# Shaping a helical minibinder for a DUF4054 protein

The target, a DUF4054 domain-containing protein from Nostocales: MITPSDFLANYDEFQTLEESKIQAAINEAAVFCPADVWQDKRALAVSLVTAHILAMRWLQIGAIAASAVQNAKGKDANNRMDSDSWFTGTVWGQQYLQMRRGLPVSGFVI

The starting binder, 90 residues long: SKELKKLYKELEKEFRKEYKEIRKENPGDIFQIVVEAENLAFAKIGKAVKILKKKVKNLSEKEQKKFLKKVQKELKKKFKKLIKELLKQN

Computed backbone of the complex, before any changes:
Amino acid sequence: MITPSDFLANYDEFQTLEESKIQAAINEAAVFCPADVWQDKRALAVSLVTAHILAMRWLQIGAIAASAVQNAKGKDANNRMDSDSWFTGTVWGQQYLQMRRGLPVSGFVI
Amino acid sequence: SKELKKLYKELEKEFRKEYKEIRKENPGDIFQIVVEAENLAFAKIGKAVKILKKKVKNLSEKEQKKFLKKVQKELKKKFKKLIKELLKQN
Repeated sequence: MITPSDFLANYDEFQTLEESKIQAAINEAAVFCPADVWQDKRALAVSLVTAHILAMRWLQIGAIAASAVQNAKGKDANNRMDSDSWFTGTVWGQQYLQMRRGLPVSGFVI
Repeated sequence: SKELKKLYKELEKEFRKEYKEIRKENPGDIFQIVVEAENLAFAKIGKAVKILKKKVKNLSEKEQKKFLKKVQKELKKKFKKLIKELLKQN
């Protein structure tokens, strides 16, 4: 699994964040990127999801876009945002979704 | 502070130019324009942080990080306001 140093080597715009926050985001990102599905692309996928998480939660980049997605879905009784809609809020999340759709086993990922 | 103001002026000028390209490439897609504009703003903030990091290398690592967090926070506020302004103009 990639480390905070591995991540920052290509995503140094996140260098102002505490290493513990970057590590936590990597750990969360790994849940979205099962090794058996992503294989040799896992490191890139984890990096994209890590950047998305850090942007949305700690740097509050994408907050305007995320609010627009929430409002377009409406405020029905459940008021839930599905995971794919959340990923559309940043360029990194969109890249992750694009890569996921291109996987040869995407029809078997549940 | 004077150096930050000068740097922001240059970055704002670049942002306005590149924002026009974002709008041209995404006609009628306000959601995507916002996504790309926020990404662009973050890239410009990252550029500013790198530039200013070189100017505070004489400070301790802890002091450098504290200063750069302040810069990032202030620039984020400025670019958020700029994005909202540009979205109003259509």

The binder's second helix crosses a largely nonpolar surface that includes the target's F14, L59, I61, I64, A65, V91 and W92. Its second and third helices both reach a polar target loop running from D12 to E18. All structures and binding effects here are model predictions, and experiments might show otherwise.

Each mutant is made from, and compared with, the current lead, initially the starting binder. Substitutions always refer to binder residues.

## The target's I61–A65 segment

I'd call E38D+K76M+K84Y neutral for predicted binding, and it is not kept. In helix 2, E38 lies against the target's I61, G62 and I64 and hydrogen-bonds to the backbone of the latter two, whereas D38 only grazes I61. In helix 3, M76 trades a hydrogen bond to the target's L59 backbone for packing against W58 and L59, and Y84 reaches I64. These gains may offset the loss.

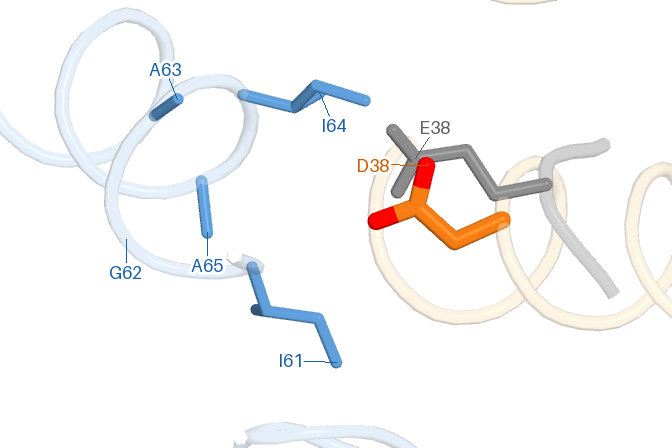
E38D beside the target's I61–A65, with the old side chain gray, the new one orange and target residues blue. These views use one predicted model apiece and draw its polar contacts as dashes; only those that persist from model to model count as bonds in the text.

The E38S mutant is predicted to bind far less strongly than the current lead, and yields no reliable complex. Serine is probably too short to replace glutamate, whose carboxylate suits the exposed backbone amides where a target helix begins.

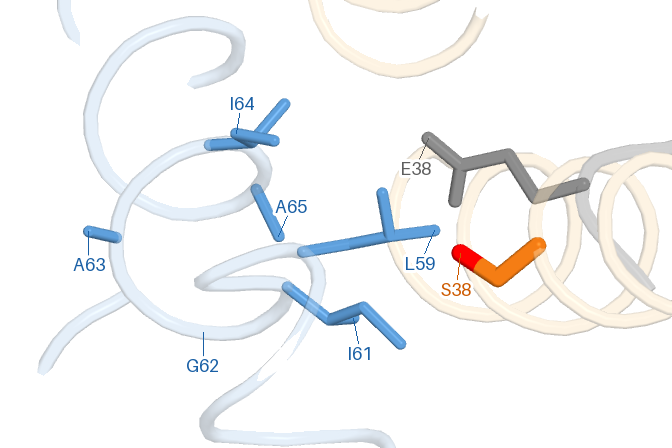
E38S with the target's L59 and I61–A65.

## The target's T88–Q94 patch and polar loop

Introducing Q32N+K53I sharply decreases predicted affinity, leaving the binder's placement uncertain. Both original residues, in helix 2, make hydrogen bonds: Q32 to the target's Q94, and K53 to its Q15. Asparagine has less reach and isoleucine no polar group, so either could be responsible.

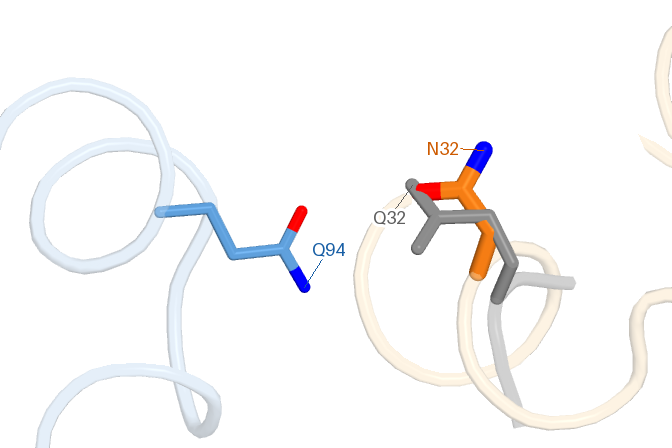
Q32N and the target's Q94.

Following V35I+K50E, the target is expected to be bound far worse, with no dependable pose. V35 fits against the target's G89, T90 and V91, where extra bulk may crowd. K50 forms a salt bridge with the target's D12, which glutamate would tend to repel. The two effects cannot be separated.

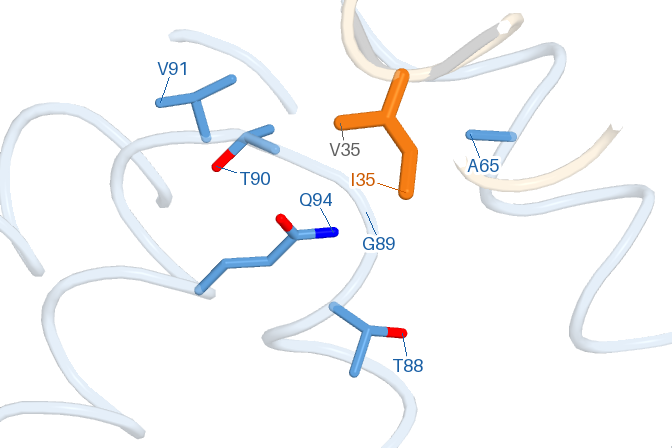
V35I, laid onto the earlier design's pose, near the target's T88–V91.

I'd call L68F a heavy loser for predicted binding. L68, in helix 3, only brushes the target's T16, so its contacts do not explain why no convincing complex emerges. The ring might disturb the binder's own packing.

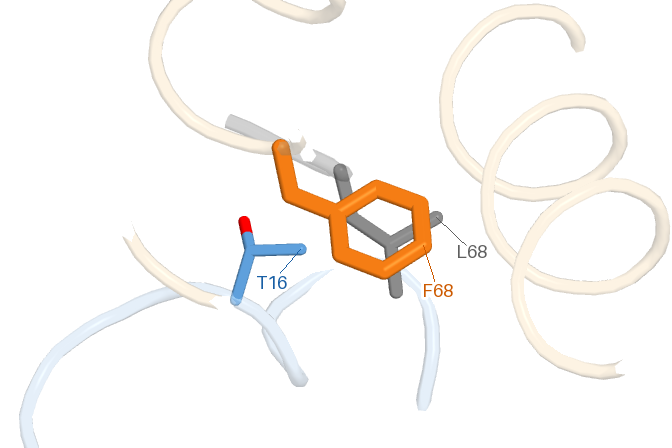
L68F and the target's T16.

The F42L+V49A+K53L mutant is computed to bind less strongly than the current lead. L42 keeps the phenylalanine's partners, the target's E13, F14, L59, I61 and W92, and A49 stays marginal, as V49 is. However, L53 gives up the hydrogen bond to Q15, and the binder's K65, K69 and Q72 stop packing against T16, suggesting a looser hold on the polar loop.

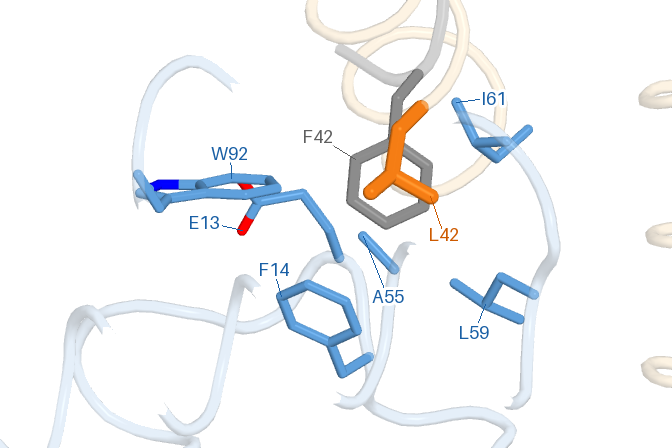
F42L among the target's E13, F14, L59, I61 and W92.

## Along the binder's second helix

Introducing E38D alone greatly decreases modelled affinity, and no trustworthy pose remains. Aspartate keeps the charge but is one methylene shorter, so reach to the target's backbone appears essential. Its earlier companions, K76M and K84Y, probably masked the cost.

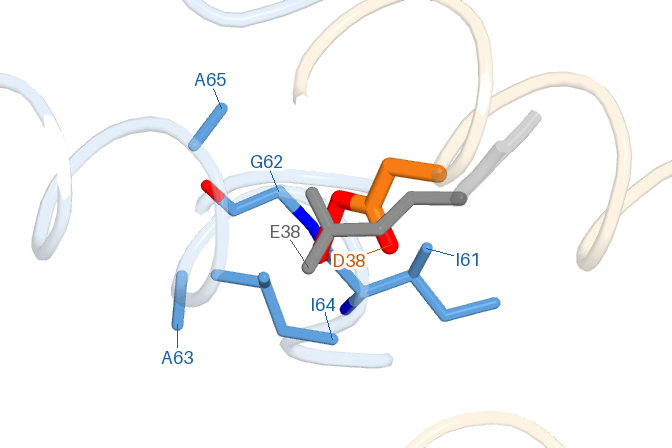
E38D against the target's I61–A65.

Following V35E+E38H, the target is predicted to be bound much worse, again without a settled pose. The pair puts a charge into V35's snug site beside the target's G89–V91 and removes the carboxylate serving the G62 and I64 backbone. Either could be damaging.

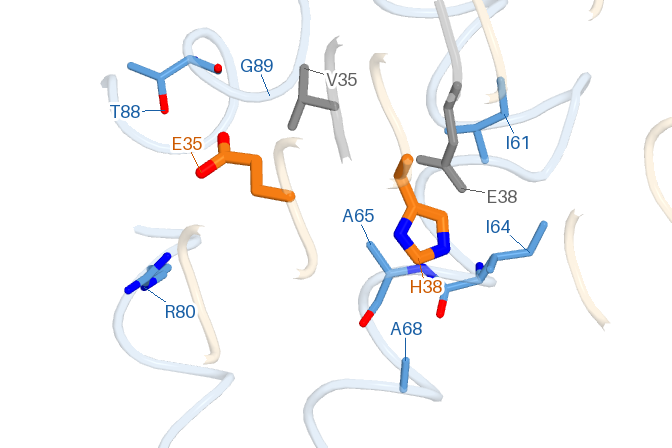
V35E+E38H near the target's I61, I64, A65, T88 and G89.

I'd call F31L a loser for predicted binding. F31 spans the target's A65, V69 and T88. The smaller leucine misses T88, and the binder's E38 also stops packing against I64. A broad ring seems to fill this surface better.

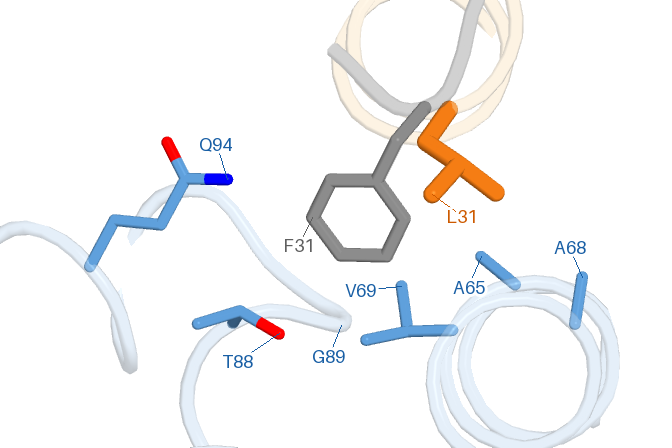
F31L with the target's A65, V69 and T88.

The V49A mutant is expected to bind less strongly than the current lead. Both side chains merely skim the target's Q15, but the binder's K53 loses its hydrogen bond to that residue. Valine may support this contact indirectly, and its removal could account for the decline seen with F42L+V49A+K53L.

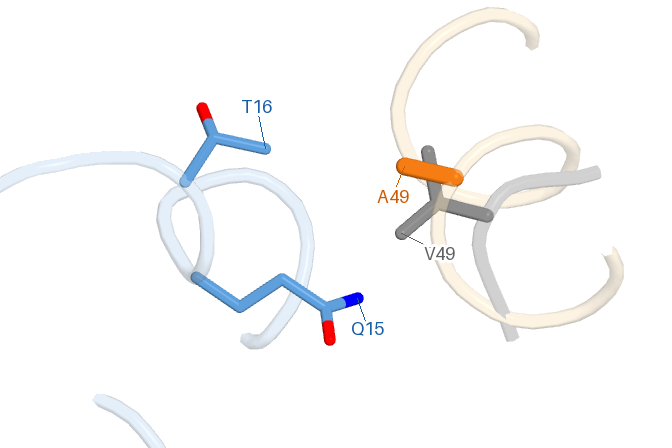
V49A near the target's Q15 and T16.

## Around the target's L59 and V91

Introducing K76L increases predicted affinity, and this mutant becomes the current lead. The lysine's hydrogen bond to the target's L59 backbone gives way to light contact with L59 and I61, while the binder's K80 gains a hydrogen bond to the Q60 backbone. Leucine plausibly avoids the cost of partly burying a charge beside nonpolar residues.

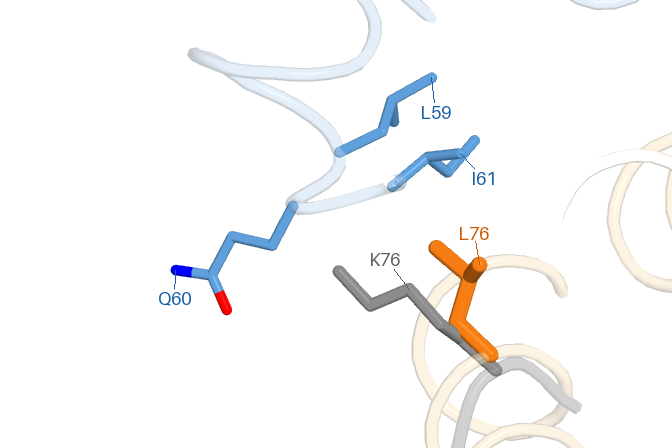
K76L beside the target's L59, Q60 and I61.

Following V35Y+K50I+L68F, the target is bound far worse in the model, and the pose is unresolved. L68F already has this effect alone, so little can be concluded about placing a large ring against the target's G89–V91 or removing the salt bridge to its D12.

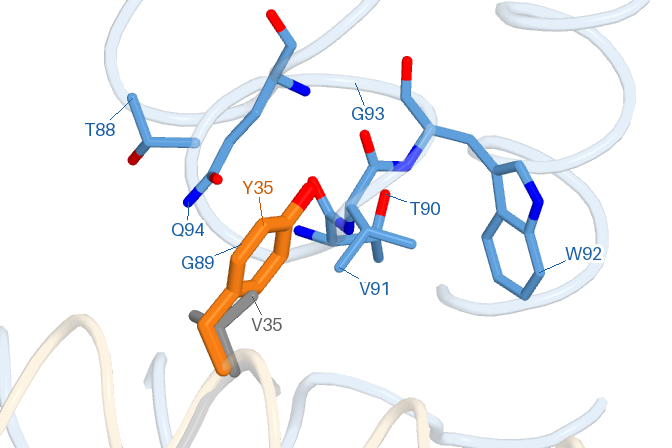
V35Y, laid onto the earlier design's pose, beside the target's T88–Q94.

I'd call E36Y+N39H a winner for predicted binding, and both substitutions join the current lead. In helix 2, E36 has no lasting target contact, but Y36 rests against the target's V91. N39 touches V91, while H39 reaches W92 too. The binder's E38 also gains a hydrogen bond to the A65 backbone. Rings likely cover this hydrophobic patch better, though neither is tested alone.

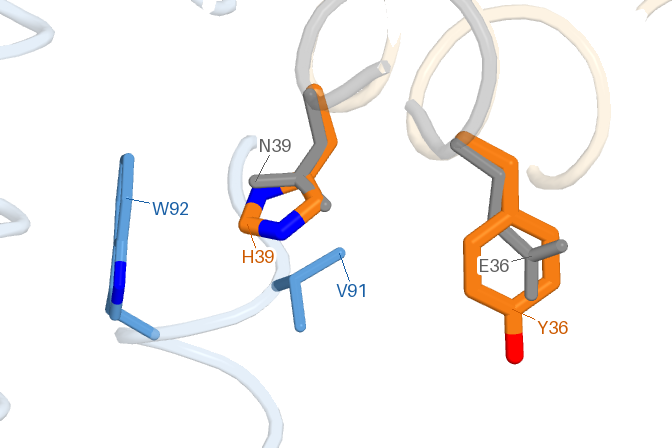
E36Y+N39H with the target's V91 and W92.

## The nonpolar center and its rim

The F31Y mutant is predicted to bind about as strongly as the current lead, and is not adopted. Tyrosine preserves the contacts with the target's A65, V69 and T88, adding hydrogen bonds to T88 and the G89 backbone, while the binder's L76 loses contact with I61. The new bonds may only repay the water the hydroxyl must shed.

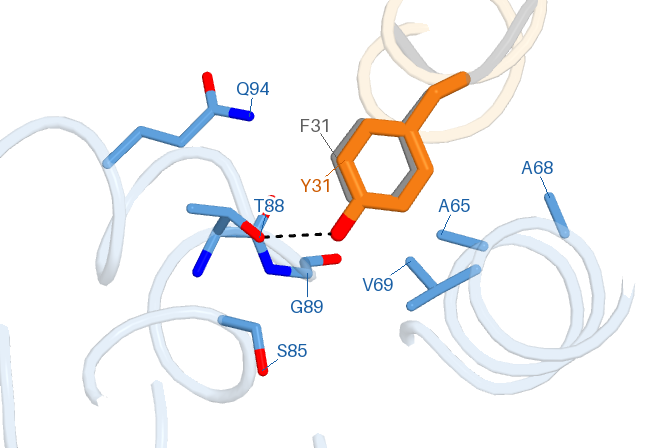
F31Y near the target's A65, V69, T88 and G89.

Introducing V34A+F42L+K80M increases computed affinity, and all three enter the current lead. A34 still touches the target's I64 and A65, and L42 retains all of F42's partners. M80 keeps the contact with I64 but drops the lysine's contacts with L59 and Q60, and the binder's L76 again slips from I61. The contacts offer no clear explanation; smaller side chains may seat better, or methionine may suit I64 better than lysine does.

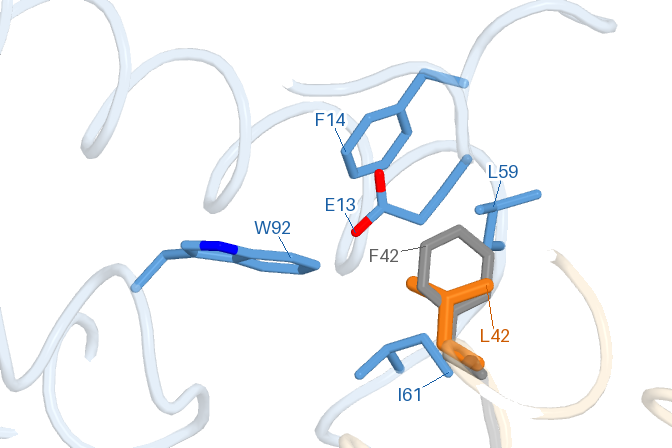
F42L surrounded by the target's E13, F14, L59, I61 and W92.

Following A43K+V71H, the target is expected to be bound about as well as before, so the current lead stands. A43, in helix 2, has no steady partner, whereas K43 forms a salt bridge with the target's E13. Position 71 stays out of contact, and the binder's E38 loses its hydrogen bond to the I64 backbone. That loss may cancel any gain.

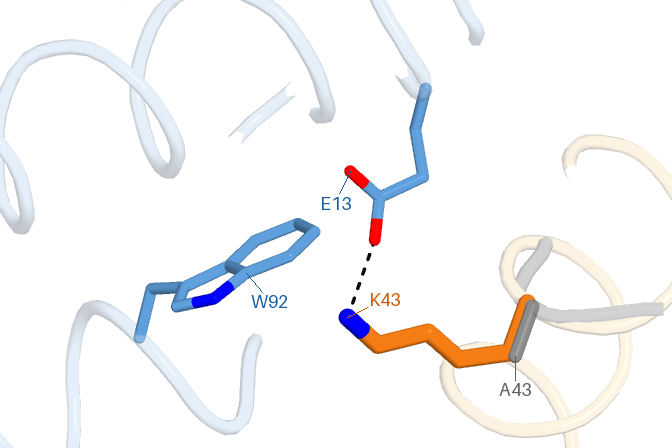
A43K with the target's E13 and W92.

I'd call F31M+E38D a severe loser for predicted binding. M31 leaves the target's A65, V69 and T88 for A66 and Q70. D38 still touches I61, but of the glutamate's backbone bonds along G62–A65 it keeps only that to G62. The binder's A34 loses I64, and L42 loses E13 and F14, suggesting that helix 2 shifts.

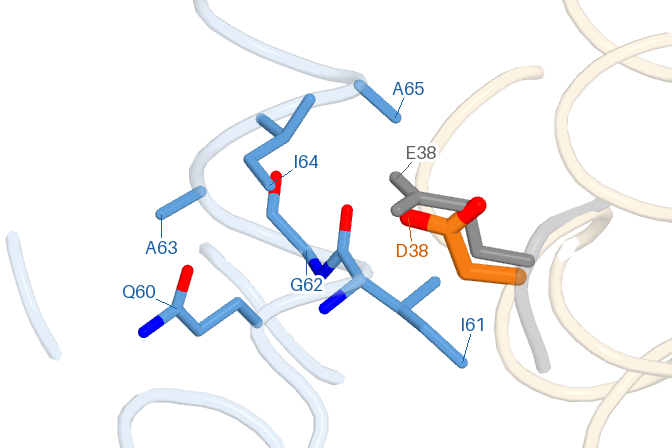
E38D alongside the target's Q60–A65.

## The whole interface

The best design carries V34A+E36Y+N39H+F42L+K76L+K80M and is predicted to bind far better than the starting binder, with a confidently modelled interface.

Its sequence: SKELKKLYKELEKEFRKEYKEIRKENPGDIFQIAVYAEHLALAKIGKAVKILKKKVKNLSEKEQKKFLKKVQKELLKKFMKLIKELLKQN

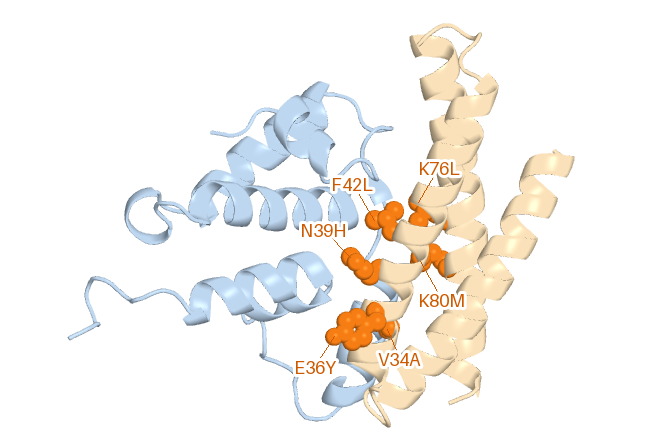
The final complex, with the target pale blue, the binder pale orange and side chains that differ from the start as orange spheres.

The predictions favor a binder anchored by glutamate at position 38, long enough to hydrogen-bond along the target's G62–A65 backbone. Around it they favor an aromatic ring at 31 over the target's A65, V69 and T88, and a hydrophobic side chain at 42 among its F14, L59, I61 and W92. Leucine at 76 suits the target's L59. Rings at 36 and 39 over V91 and W92 are favored as a pair, while alanine at 34 and methionine at 80, both against I64, are supported only together with L42.

On weaker evidence from combined substitutions, the predictions also favor keeping the binder's V35, along with Q32, K50 and K53 as partners for the target's Q94, D12 and Q15. They disfavor shortening position 38, replacing the ring at 31 with leucine, trimming V49 to alanine and enlarging L68 to phenylalanine. Extra polar contacts from 31 or 43 bring no clear predicted gain.